Ranking minibinder variants against an SRPBCC family protein

The target is an SRPBCC family protein from Actinomycetota: MTNVTVDIIIDAPCEAVWDVVFDWTRQGEWILGTKVSVASGDGASQGSVIEAWSGVGKVGFLDTFVISVWDRARICEVVHTGNVVVGTGTFEFFELPNNRTRFVWAEDLELPLGKLGQLGWPMAKPFFSFGVKKSLEKLARLVES

The starting binder: SDEEEYRRILRTFIATAKRLIKKNAGDPYLRRPLESGLAVAQRHLATGEMNPLEVFFALFMPL

Backbone model:
Amino acid sequence: MTNVTVDIIIDAPCEAVWDVVFDWTRQGEWILGTKVSVASGDGASQGSVIEAWSGVGKVGFLDTFVISVWDRARICEVVHTGNVVVGTGTFEFFELPNNRTRFVWAEDLELPLGKLGQLGWPMAKPFFSFGVKKSLEKLARLVES
Amino acid sequence: SDEEEYRRILRTFIATAKRLIKKNAGDPYLRRPLESGLAVAQRHLATGEMNPLEVFFALFMPL
């Protein structure tokens, strides 16, 4: 079991942050290497199925997830149901003074745990955390513009 | 600087990967992912490219 939590403070109200985060067609503007589409449902309610391709060049994977919690401008939870990524993702929006948001992205994942899974995660985690932090900085700039 | 931090991450990874590849030369299920990640990390160090997820994917999705 692997977990990562990264947060950022964005100078915008929770509703504005929410609307950018969950415009699935725009997610590639701030998450490096990601293209997203709605596979089933309306993409904005519990039960919607989202497909995301994440990768660099020819290397990548298809991540399929189901929205399990949808509480506009407060929390969204997804369950990863694909073959490679399994687990839960959580997007929380905390209201701060002066119309600001603390946006918290957390992933609690089961990665393939063979010999590389347990050994490889400590080696890979710095790259993952660095990348996610840079994506959140892009999100903040996008929302604040 | 972000570039200095990323280079530090790269150098630590490269050193560890080389050591583990030597130690596990007879185990392709461990060796191949490490070699895949190593090649990408070395290219990033040489070129100045800052693409951390490329190294991450190379470790877990070797071609």

Every structure and change in binding described here comes from a computer prediction, not from measurement.

1. Binder residue F56, in helix 3, rests against target W121, A124 and F128. Is F56I likely to hurt the interaction? No, it is predicted to help, and it becomes the running best. I56 touches target F127 and F128, and contacts shift elsewhere too. A compact, branched side chain may fit these rings better.

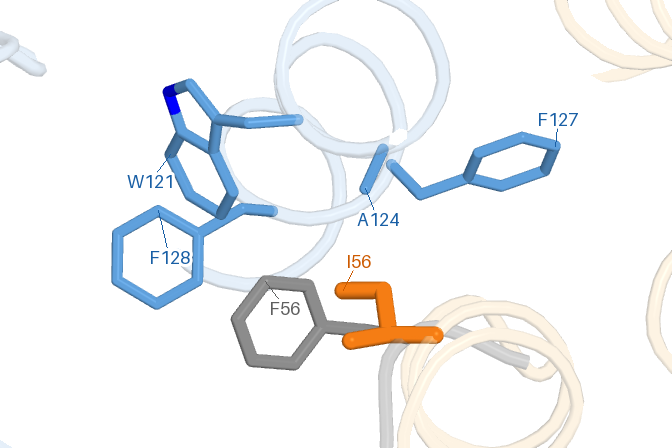
F56I beside target W121, A124, F127 and F128, with the old side chain gray, the new one orange and target residues blue. Throughout, dashed lines are the polar contacts of just the one model drawn; the text follows the consensus of the predictions, so the two can differ.

2. In binder helix 1, L10 lies against target F127. Does the L10P variant hold on as well? No, its predicted hold is far weaker. P10 only grazes F127, and binder Y6 and I56 lose that ring too. Proline lacks a backbone hydrogen bond donor and probably distorts the helix.

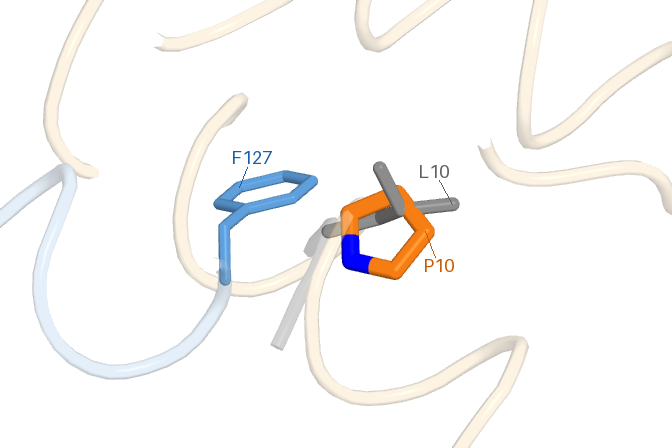
L10P with target F127.

3. The binder's loop residue N24 has no steady partner on the target. Suppose someone swaps in N24Y: is that an upgrade? No, the prediction is more of a wash, so N24 stays. The tyrosine reaches target K115 and L119, but added contact need not mean added benefit.

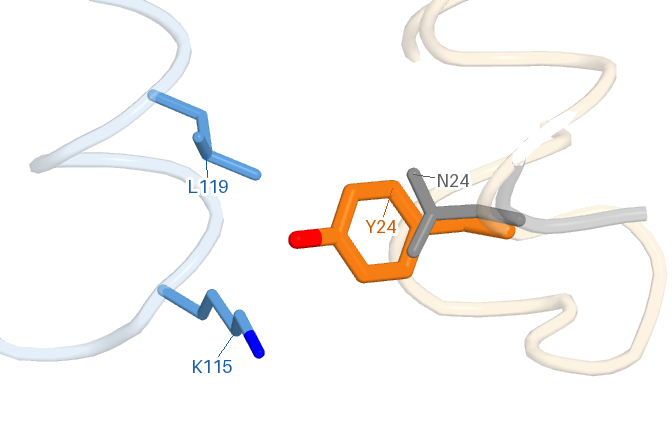
N24Y with target K115 and L119.

4. Binder I56 sits against target F127 and F128. Does I56L retain, exceed or fall short of the binding of the running best? It is predicted to fall short. Leucine keeps both rings and adds target A124, while binder L59 loses target G120. The different branching may shift how helix 3 sits.

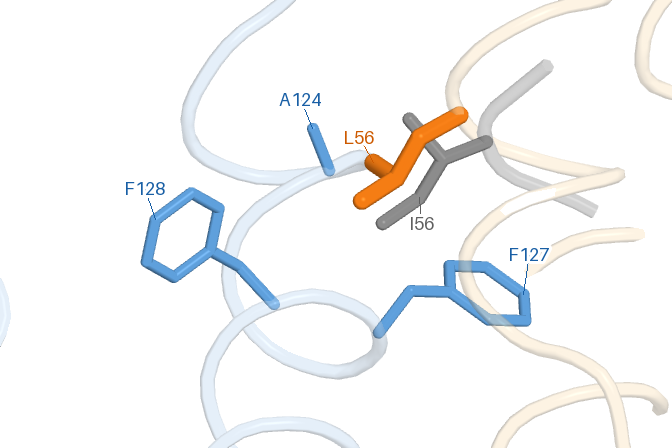
I56L with target A124, F127 and F128.

5. E54, in binder helix 3, only brushes target V56. What does E54D do to complex formation? It is predicted to leave it unaffected, and is not kept. The shorter aspartate makes no lasting target contact, suggesting that the light touch matters little.

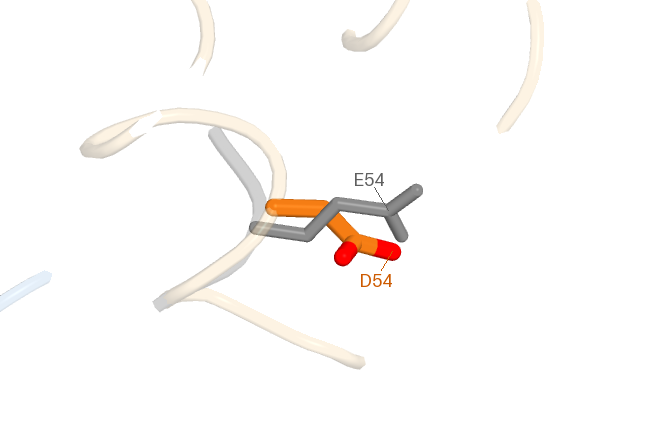
E54D, with no target residue near enough to draw.

6. Binder P33, in helix 2, touches target L116, while the binder's terminal L63 has no steady contact. Is P33H+L63Q an upgrade over the running best? Yes, a predicted upgrade, and both mutations are carried forward. H33 stays on L116, joined by binder Y29, and Q63 meets target V59. Removing a helical proline may help, as may the new terminal contact, but their effects cannot be separated.

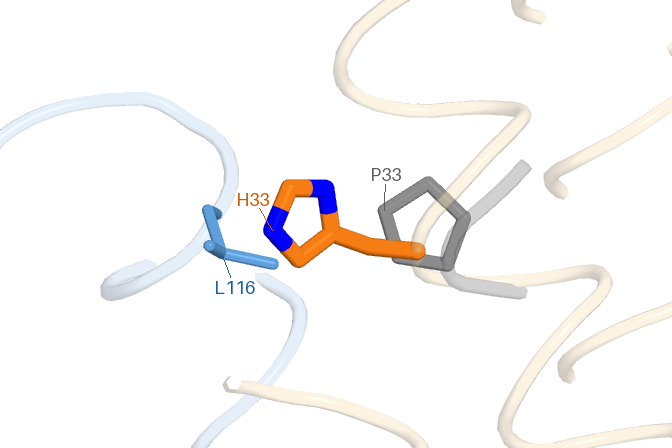
P33H with target L116.

7. E5, in binder helix 1, leans on target F130. Is E5L likely to hurt the interaction? No, it is expected to stay the same, and E5 remains. Leucine also touches F130, so the carbon stem of glutamate may already supply what this ring needs.

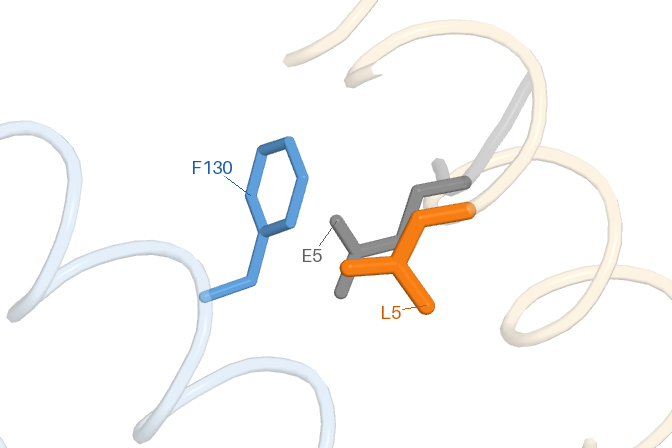
E5L with target F130.

8. Y6, also in binder helix 1, spans target F127 and F130. Does the Y6V variant grip as well as before? No, it is modelled to hold on less well. Valine keeps only F130. The lost contact need not be the cause, since valine also favors helices less than most residues do.

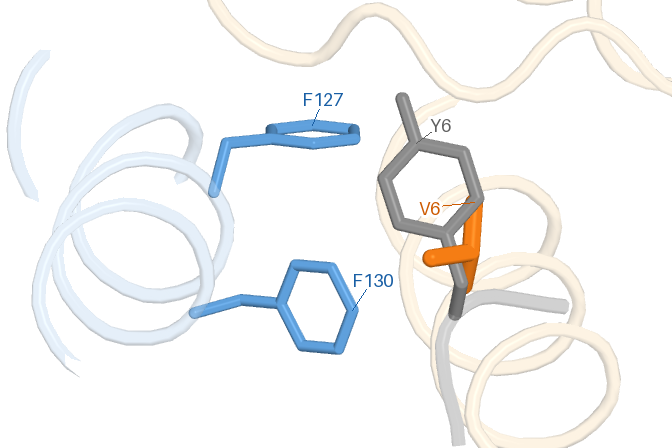
Y6V with target F127 and F130.

9. Binder T16, in helix 1, touches target M123, and binder Y29, in helix 2, touches target L116. Would swapping in T16V+Y29W improve binding? No, it is a predicted wash, and neither is kept. Both new residues keep the same partners, so the pair's extra hydrophobicity seems to find nothing more to do.

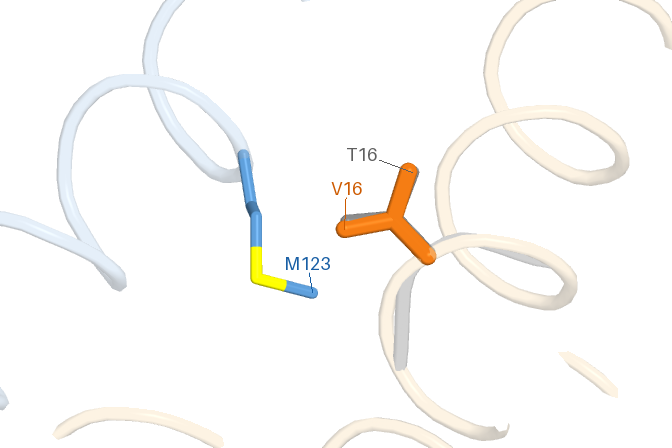
T16V with target M123.

10. Binder I56 still contacts target F127 and F128. With P33H+L63Q now present, does I56L match, beat or trail the running best? It matches it in predicted binding, and I56 stays. Leucine trades F127 for target A124, while binder F60 gains target W121. The contacts do not clearly explain the difference from step 4, but the cost of a mutation apparently depends on its background.

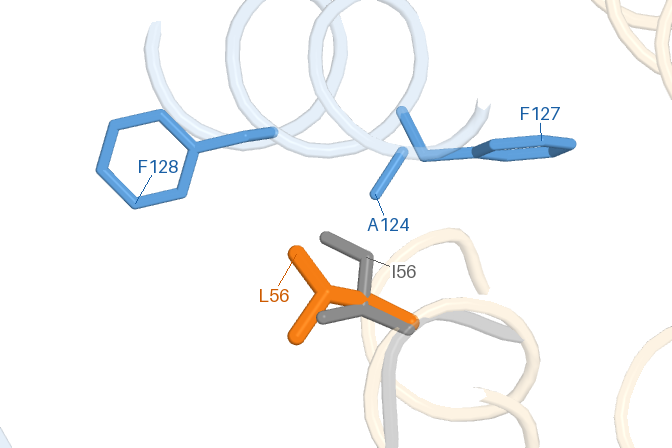
I56L with target A124, F127 and F128.

11. Binder N24 now forms a hydrogen bond with target K115. How does N24K affect complex formation? No real change is predicted, and N24 is retained. Lysine gives up the bond and just skims target L119, which suggests that the bond is dispensable.

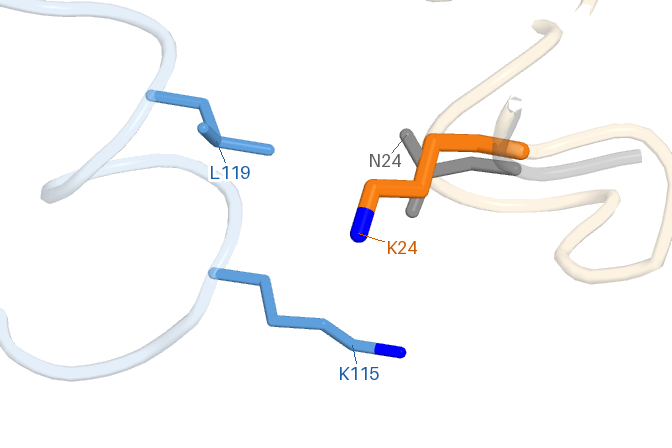
N24K with target K115 and L119.

12. Binder L10 rests on target F127, and the binder's loop residue M50 grazes target F130. Is L10I+M50V an upgrade? No, it is computed to be a sideways move and is set aside. I10 keeps F127, while V50 and binder P52 settle against F130. These aliphatic replacements seem to do much the same job as the originals.

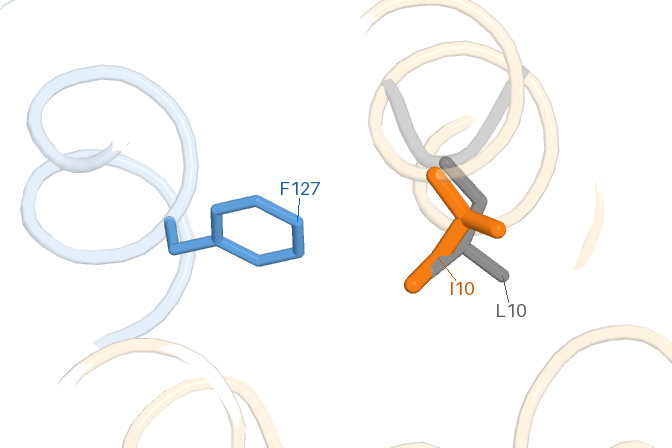
L10I with target F127.

13. L59, in binder helix 3, lies over target G120. Is L59H likely to harm the interaction? No, it is predicted to stay about level, and L59 remains. Histidine hydrogen bonds to the G120 backbone and reaches target M123, but binder Y29 and L30 lose target L116. Gains and losses may cancel.

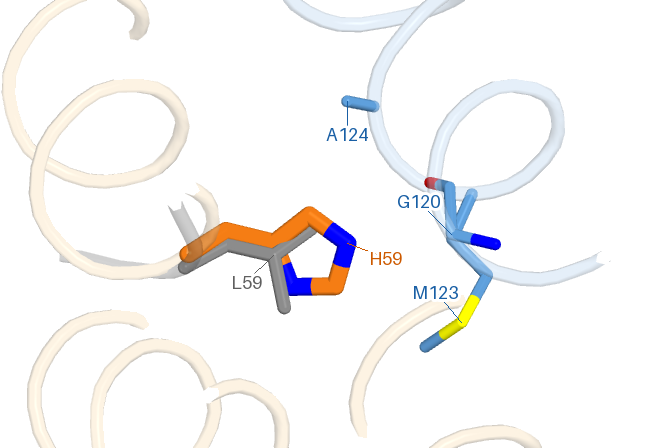
L59H with target G120, M123 and A124.

14. F57, in binder helix 3, covers the target's strand residues S54, G55, V56, V59, G60 and F61. Does the F57L variant hold on as well? Yes, and even better in the prediction, making it the running best. Leucine keeps all but S54, which binder L53 picks up. Binder P52 gains target L32, and binder E5 forms a salt bridge with target K133. The smaller side chain may let the helix settle more snugly against the strands.

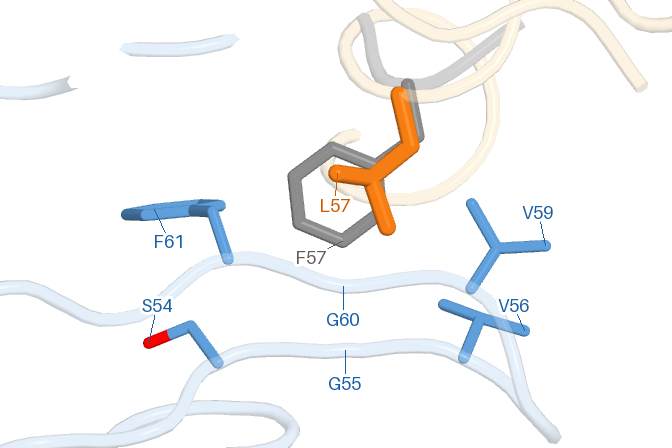
F57L with target S54, G55, V56, V59, G60 and F61.

15. Binder L10 still meets target F127. Suppose L10F goes in: is that an upgrade? No, it is a predicted downgrade. Phenylalanine touches the same partner, so the contacts offer no explanation. Its rigid ring may be too bulky for a site that accepts leucine and isoleucine.

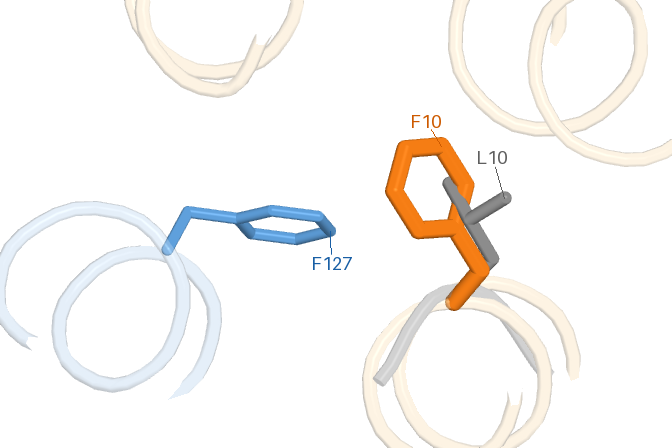
L10F with target F127.

16. V55, in binder helix 3, also contacts target F127. Does V55I retain, exceed or fall short of the running best's binding? It is expected to retain it, and is not adopted. Isoleucine stays on F127 while binder P52 loses target L32, and the extra carbon seems merely tolerated.

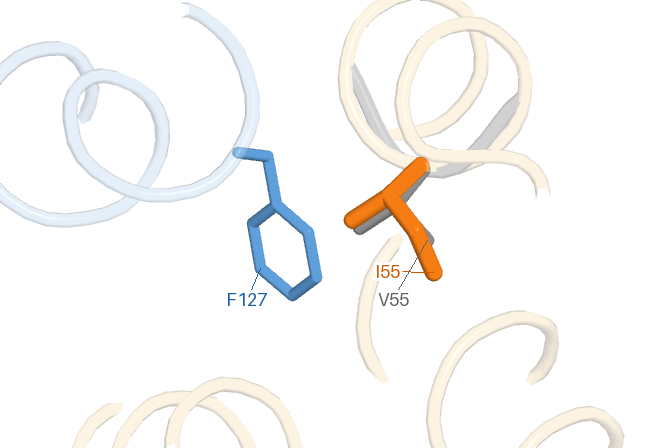
V55I with target F127.

17. Binder Y6 touches target F127 and F130, and binder F60, in helix 3, nestles among target L116, G120, W121 and A124. What does Y6H+F60Y do to complex formation? It is predicted to make little difference, and neither is kept. H6 holds only F130, while Y60 touches L116 and hydrogen bonds to the W121 backbone. Both mutations could be neutral, or one could offset the other.

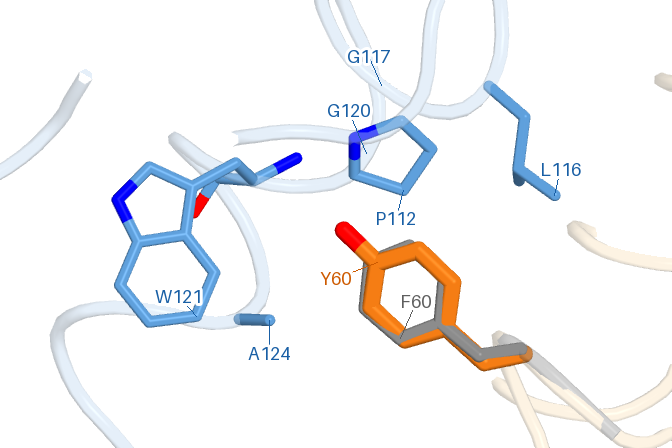
F60Y with target P112, L116, G117, G120, W121 and A124.

18. F13, in binder helix 1, presses on target M123 and F127. Is F13M an upgrade over the running best? No, it is a sideways move in the model, so F13 stays. Methionine keeps both partners, suggesting that a flexible hydrophobic chain can stand in for the ring.

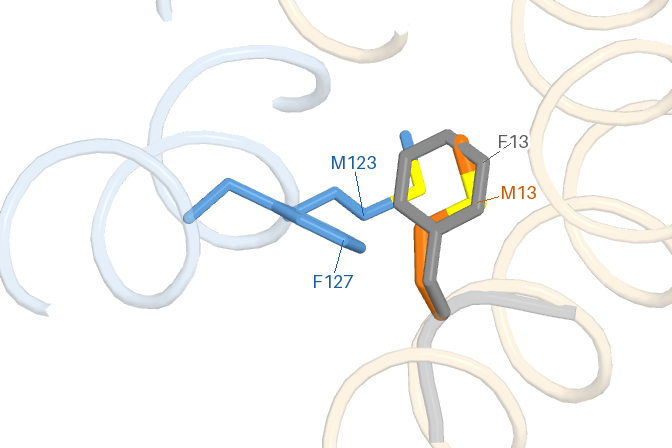
F13M with target M123 and F127.

19. Binder Y6 still bridges target F127 and F130. Is Y6Q likely to hurt the interaction? No, it is predicted to stay about the same, and Y6 is kept. Glutamine contacts only F130, as valine does in step 8, so losing F127 is not enough to explain that setback. Glutamine's better fit to a helix may matter, or binder M50 moving onto F127, although the background also differs.

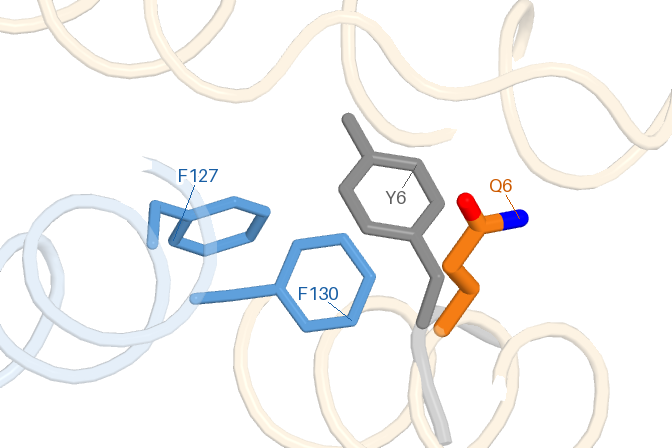
Y6Q with target F127 and F130.

The best design overall comes from step 14 and carries P33H+F56I+F57L+L63Q. Its interface is modelled with confidence, and its predicted binding is far better than that of the starting binder.

Its sequence: SDEEEYRRILRTFIATAKRLIKKNAGDPYLRRHLESGLAVAQRHLATGEMNPLEVILALFMPQ

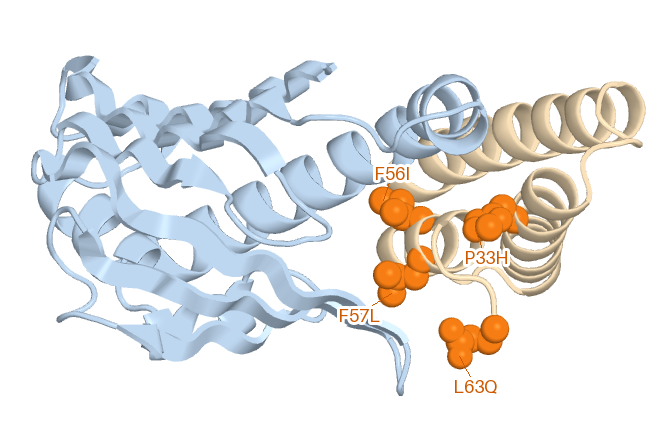
The final complex, with the target pale blue, the binder pale orange and the side chains changed by P33H+F56I+F57L+L63Q as orange spheres.

What does this target want from a binder? The predictions favor a hydrophobic face of well-fitted side chains. Binder Y6, I9, L10, F13, P52, V55 and I56 surround target F127, with several extending to target M123, F128 or F130. Binder L57 covers the target's strands, while binder Y29, L30, H33 and F60 gather on target L116.

On the binder, medium aliphatic side chains are favored over phenylalanine at three positions: isoleucine at 56, and leucine at 10 and 57. Histidine at 33 and glutamine at 63 are favored as a pair. Position 13 accepts phenylalanine or methionine, and position 6 accepts tyrosine or glutamine. The predictions argue most strongly against proline at 10, and also against valine at 6 and, in one background, leucine at 56. Variants that add contacts at 24 or hydrogen bonds at 59 or 60 show no predicted gain.